# Mutating a nanobody against a HicB family antitoxin

The target was a type II toxin-antitoxin system HicB family antitoxin from Roseiconus nitratireducens.

Target sequence: MRRHVFQALLTPDEECGGYTICALHYPGVVSEGETLEEAKEGISEAFLAMLESRVAHGESMMYSDLPVVEQEENSRVIRIVVDG

Starting nanobody, numbered sequentially along the chain: DVQLVESGGGLVQPGGSLRLSCAASGRTFSDRGMGWFRQAPGKEREFVVAISWDGRTQDAVSLEGRFTISRDNAKNTVYLQINSLRPEDTAVYYCASAKRRFRRYLSSESDYLYWGQGTLVTVSS

Predicted starting complex, target first:
Amino acid sequence: MRRHVFQALLTPDEECGGYTICALHYPGVVSEGETLEEAKEGISEAFLAMLESRVAHGESMMYSDLPVVEQEENSRVIRIVVDG
Amino acid sequence: DVQLVESGGGLVQPGGSLRLSCAASGRTFSDRGMGWFRQAPGKEREFVVAISWDGRTQDAVSLEGRFTISRDNAKNTVYLQINSLRPEDTAVYYCASAKRRFRRYLSSESDYLYWGQGTLVTVSS
Repeated sequence: MRRHVFQALLTPDEECGGYTICALHYPGVVSEGETLEEAKEGISEAFLAMLESRVAHGESMMYSDLPVVEQEENSRVIRIVVDG
Repeated sequence: DVQLVESGGGLVQPGGSLRLSCAASGRTFSDRGMGWFRQAPGKEREFVVAISWDGRTQDAVSLEGRFTISRDNAKNTVYLQINSLRPEDTAVYYCASAKRRFRRYLSSESDYLYWGQGTLVTVSS
């Protein structure tokens, strides 16, 4: 079992409730959920899928040294821990 | 200030093809799923096809792949290609925008917040 830790931007959806969540340093690693826990589960699954896709196709991990998402006024940076 | 405007509907013969367009304005939609629904006279509105923010598609199994969705994010526009048209495809076709960014499961009306006014497709000889 490998442990991964990454930062994600969590944004409440003021129009319909729930959250969107985007990895700060991994392009395309995004998810959403009706609750915080659902959003965290969703981005964990997206992260693991990104890792599996990169390994299967012999590609390097897509880590970006600069954040790949714009921070919004109502968003927060949180840490995501994924065991996989 | 969000608007979705469908166009391209009209009268077509059975076996023909038609391409509908949905122009979106008022916000950037590149991070949202978009979908097409239809409502035949006297029936409930039903799911036709959707495309997620990352380009994956979902279609109603009963339509057997005759309906293809595509998107052009630069033009903020979504398209519906309808092939092998049948009289039972006669309906008002609605474009809709997903309520939440990055949602992938898009086959239910409850997944959508904004709706167009619809464009009529009539299939008759």

All structures and effects on binding described here were predicted by computer, not measured in a lab.

## Step 1: K99->R and Y105->H

Two mutations in the nanobody's CDR3, K99->R and Y105->H, were together predicted to stabilize the complex. K99 had rested against target C16. Arginine kept that contact and added a salt bridge to target E34, a natural partner for its broad, positively charged tip. Position 105 made no lasting contact as either tyrosine or histidine. The new bridge may have helped, but neither mutation was tested alone. Both went into the current lead.

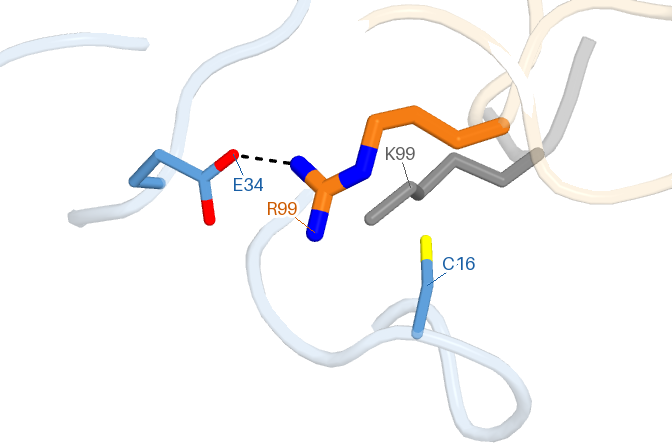
K99->R beside target C16 and E34, with the old side chain in gray, the new one in orange and target residues in blue. Here and below, any dashes link polar atoms that lie close in one sampled model; the text goes by what most predictions agree on, which may be fewer bonds.

## Step 2: R100->I

With R100->I in CDR3, the modelled interaction got much weaker. R100 had lain against target C16, G18, T20 and E32, hydrogen-bonded to the backbone of G17, and formed salt bridges with E32 and E34. Isoleucine has neither a charge nor a side-chain hydrogen bond donor, which probably explains why the variant could not be placed reliably on the target. The arginine stayed.

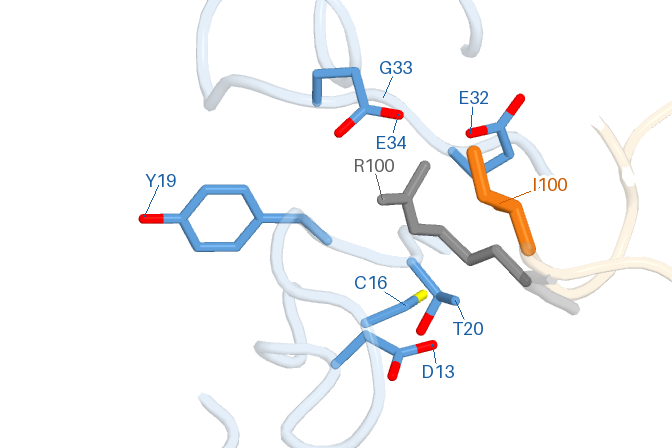
R100->I overlaid on the earlier design's pose, near target D13, C16, T20, E32 and E34.

## Step 3: R56->N

The CDR2 mutation R56->N made the modelled interaction stronger and joined the current lead. It exchanged a long, positive side chain for a short, neutral amide. Neither residue touched the target consistently, so the contacts did not explain the gain.

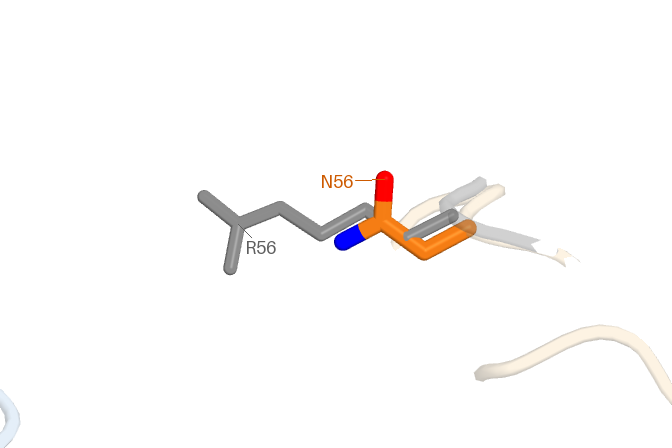
R56->N, with no target residue near enough to be drawn.

## Step 4: R103->W

R103->W, in CDR3, was predicted to destabilize the complex severely. The arginine had leaned on target E32 and paired with its negative charge, whereas the tryptophan variant had no convincing bound position. A bulky, neutral ring was presumably a poor partner for this acidic spot, and the mutation was dropped.

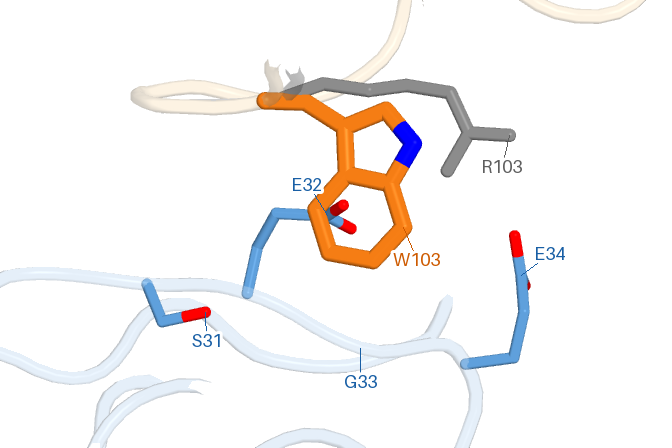
R103->W overlaid on the earlier design's pose, beside target S31, E32, G33 and E34.

## Step 5: R100->F

Placing an aromatic ring in CDR3 with R100->F left the modelled interaction far weaker. In the current lead, R100 nestled among target D13, C16, G18, T20 and E32 while bonding to the G17 backbone and the carboxylates of E32 and E34. With phenylalanine, the nanobody's placement became uncertain. Bulk apparently could not stand in for those polar interactions, so R100 was kept.

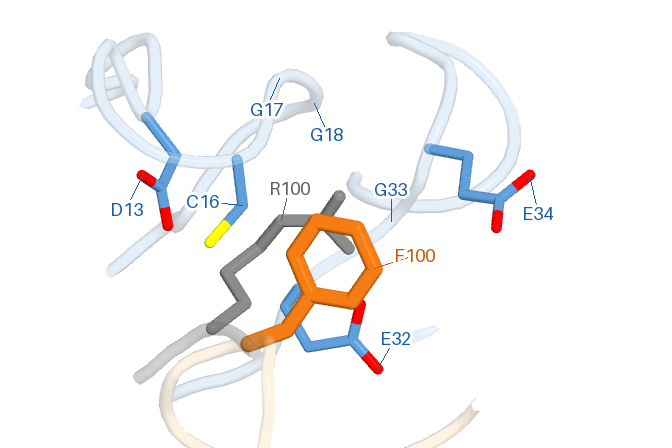
R100->F among target D13, C16, G17, G18, E32, G33 and E34.

## Step 6: R101->P

The neighbouring CDR3 mutation, R101->P, was predicted to stabilize the complex. Arginine had hydrogen-bonded to T20, on a target strand, and proline sat against that threonine instead. Elsewhere, nanobody R32 gained a salt bridge to target E15 and nanobody R100 settled against target E34, while nanobody L113 lost its contact with E15.

Proline restricts the backbone, so it may have held CDR3 in a shape that suited the surrounding contacts. It was carried forward into the current lead.

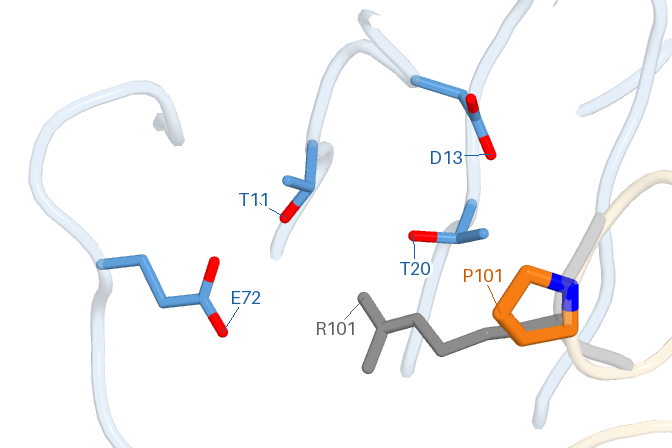
R101->P with target T11, D13, T20 and E72.

## Step 7: R100->T

A large predicted destabilization of the complex followed R100->T in CDR3, and the mutation was discarded. No dependable binding arrangement emerged. Threonine can form hydrogen bonds, but it is short and neutral, and it probably could not reproduce arginine's reach to the target's G17 backbone or its attraction to E32 and E34.

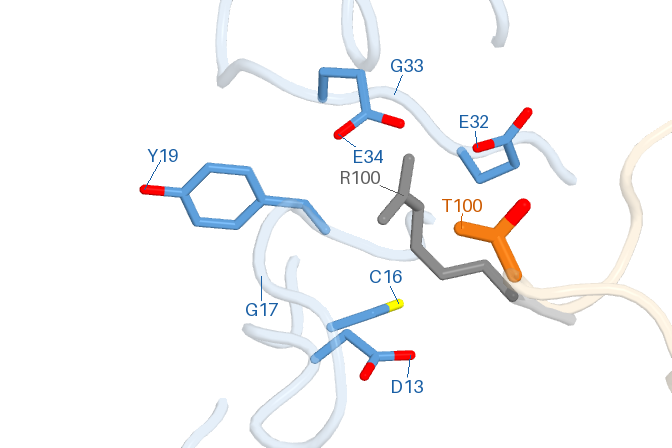
R100->T overlaid on the earlier design's pose, near target D13, C16, G17, E32 and E34.

## Step 8: R104->G

The modelled interaction got weaker when R104->G removed a CDR3 side chain. R104 had only grazed target V30, and glycine made no persistent contact. So small a loss hardly explained the result, although glycine's flexibility may have loosened the loop. The current lead retained R104.

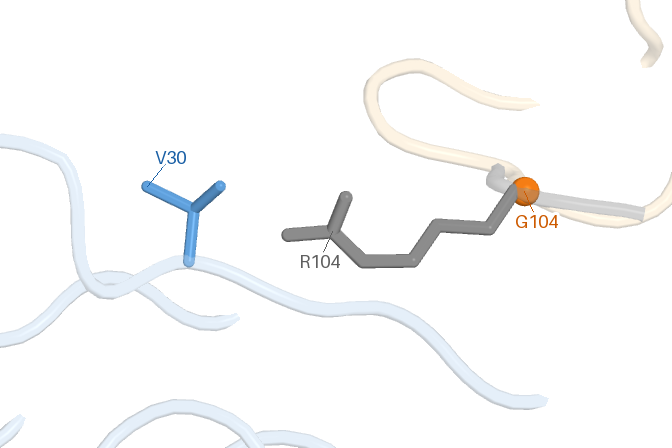
R104->G near target V30.

## Step 9: R99->I

R99->I in CDR3 left the modelled interaction essentially unchanged. Isoleucine still rested on target C16, but the salt bridge from position 99 to target E34 disappeared, as did the one from nanobody R103 to E34. Those bridges seemed dispensable, or else a hydrophobic fit against C16 made up for them. This also cautioned against crediting step 1 to its new salt bridge. With no gain, R99 stayed.

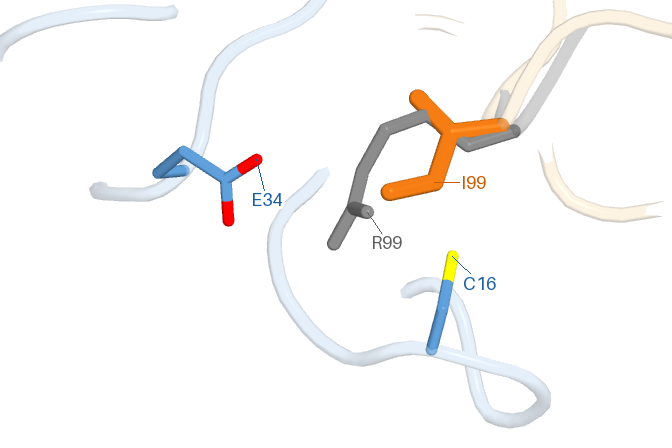
R99->I beside target C16 and E34.

## Step 10: R32->F

In the nanobody's CDR1, R32->F was predicted to destabilize the complex greatly. R32 had formed a salt bridge with E15 in a target loop, and phenylalanine found no regular partner. Nanobody R100 also stopped pressing against target E34.

Nanobody L113 regained its contact with target E15, and the negative framework residue D1 no longer sat near that glutamate, but these shifts did not compensate. The charge pairing with E15 appeared to matter more, and R32 was retained.

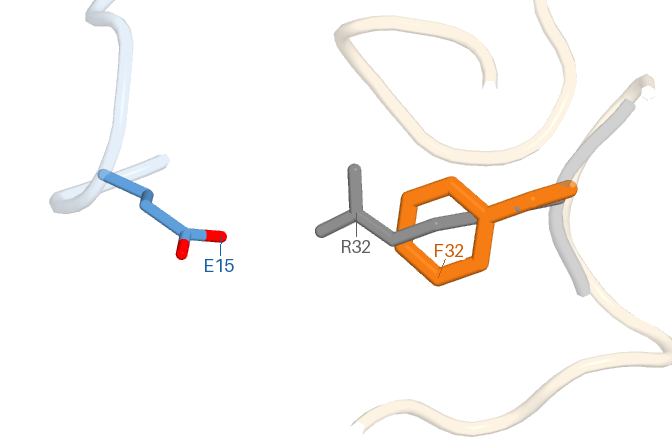
R32->F near target E15.

## Step 11: Y114->W

Enlarging a CDR3 aromatic with Y114->W made the modelled interaction weaker. Tyrosine had hydrogen-bonded to target E15. Tryptophan merely lay against it, and the salt bridge from nanobody R32 to E15 was lost too. This suggested that the glutamate was better served by well-placed polar partners than by a larger ring. The tyrosine remained.

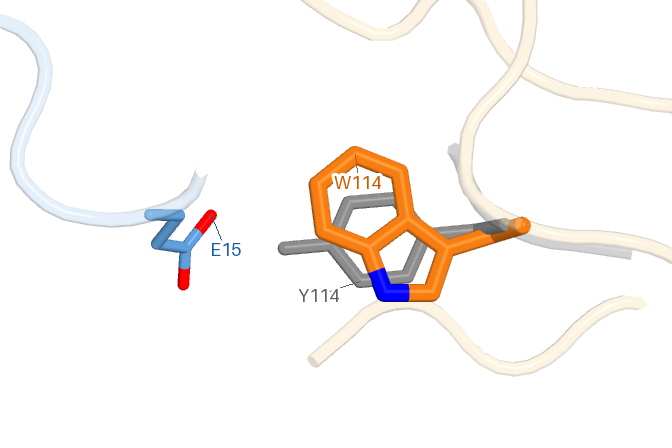
Y114->W beside target E15.

## Step 12: W53->V

After W53->V in CDR2, the modelled interaction was much weaker. Tryptophan had covered V30, a hydrophobic residue on a target strand, and the valine variant could not be positioned with confidence. Valine is also hydrophobic but was probably too small to span the same gap. The mutation was not adopted.

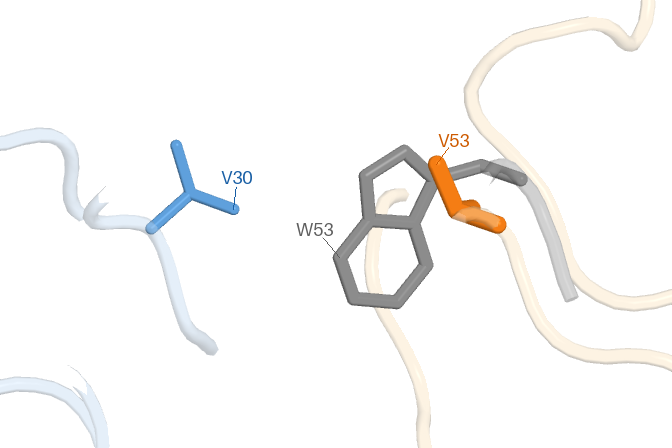
W53->V next to target V30.

## Step 13: S52->T and H105->D

Combining S52->T in CDR2 with H105->D in CDR3 was predicted to leave the complex about as stable as before. Neither position engaged the target consistently, before or after, although nanobody R100 lost its close packing against target E34. The added methyl group and negative charge seemed tolerable together at these sites, but neither was carried forward.

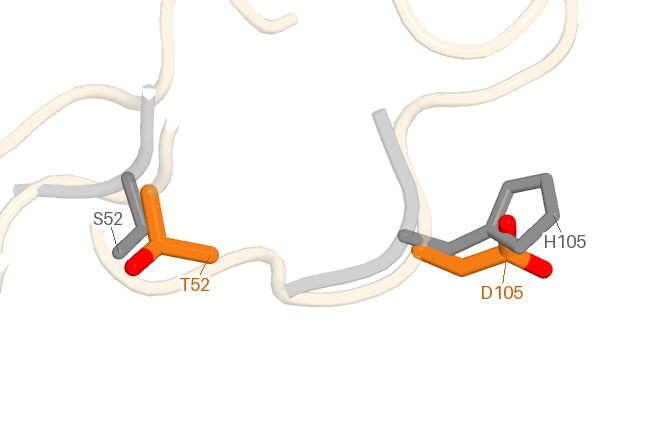
S52->T and H105->D, with no target residue close enough to appear.

## Step 14: R99->E

Reversing a CDR3 charge with R99->E was predicted to destabilize the complex sharply. Arginine had touched target C16 and paired with E34, while the glutamate variant yielded no reliable bound structure. Because neutral isoleucine had been tolerated here, losing the positive charge was unlikely to be the whole cause. Repulsion between the new glutamate and target E34 was a more plausible reason. The current lead kept R99.

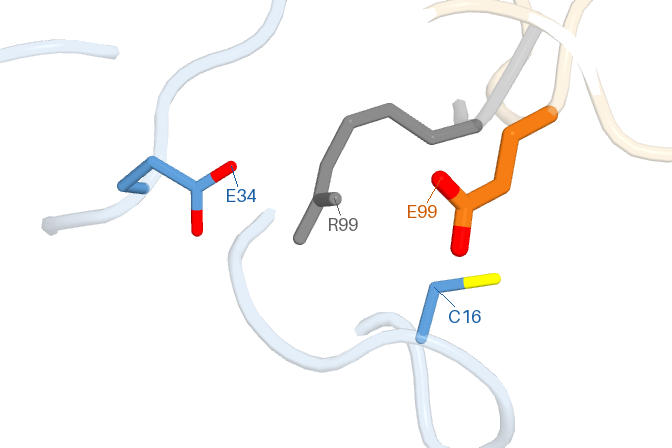
R99->E beside target C16 and E34.

## Step 15: P101->K and H105->D

The CDR3 pair P101->K and H105->D made the modelled interaction far weaker, and both were set aside. Where proline had fitted against target T20, lysine only brushed T20 and E32. Position 105 still had no lasting contact. Nanobody R32 lost its salt bridge to target E15, and nanobody R100 lost its contact with target D13. As in step 10, the nanobody's L113 returned to E15 and its D1 was no longer close by.

H105->D had been tolerated alongside S52->T, so suspicion fell mainly on the loss of proline and the loop shape it may have supported, though this step could not separate the two mutations.

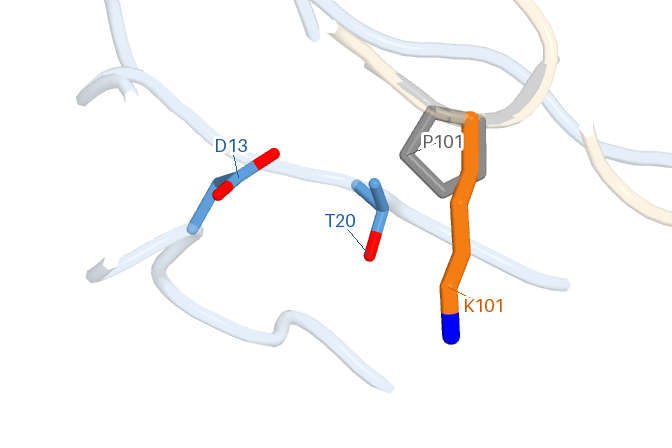
P101->K near target D13 and T20.

## Step 16: R100->S

R100->S in CDR3 was predicted to destabilize the complex heavily and was rejected. The serine variant had no well-defined position on the target. Like isoleucine, phenylalanine and threonine, serine lacks the long, positively charged side chain that was probably needed to engage target E32 and E34 while hydrogen-bonding to G17.

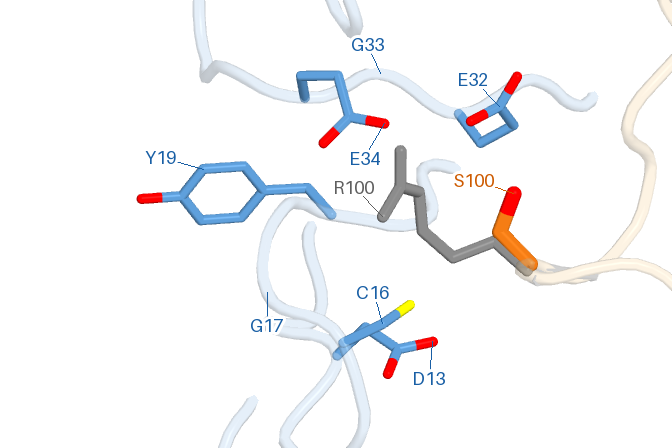
R100->S overlaid on the earlier design's pose, near target D13, C16, G17, E32 and E34.

## The final design

The best design was the lead reached in step 6, carrying R56->N, K99->R, R101->P and Y105->H. Its modelled interaction was far stronger than the starting nanobody's, and its interface was predicted with confidence.

Final sequence: DVQLVESGGGLVQPGGSLRLSCAASGRTFSDRGMGWFRQAPGKEREFVVAISWDGNTQDAVSLEGRFTISRDNAKNTVYLQINSLRPEDTAVYYCASARRPFRRHLSSESDYLYWGQGTLVTVSS

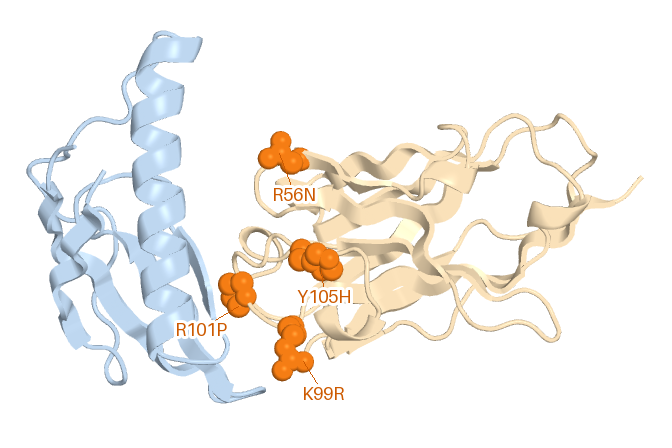
The whole final complex, with the target in pale blue, the nanobody in pale orange and side chains that differ from the start as orange spheres.

## What this target wants from a binder

The predictions favored positive charge aimed at target E32 and E34. Nanobody R100 was central, combining packing, salt bridges and a hydrogen bond to the target's backbone, and R103 supported it. Position 99, against target C16, accepted arginine or isoleucine. Target E15 was best met by polar partners, namely the nanobody's charged R32 and hydrogen-bonding Y114.

On the uncharged parts of the target's strands, the models favored close packing, with a large aromatic at nanobody position 53 against V30 and a rigid proline at 101 against T20. Nanobody F102 covered target T20, C22, V30 and S31, although no mutation tested its importance.

The predictions argued against neutral replacements for R100, aromatic rings in place of R32 or R103, a negative charge at 99, a small side chain at 53, glycine at 104, tryptophan at 114 and probably lysine at 101. They did not reward positive charge everywhere, since replacing the arginines at 56 and 101 with asparagine and proline strengthened the modelled interaction. Arginine counted most at nanobody positions 32, 100 and 103, where it met the target's glutamates directly.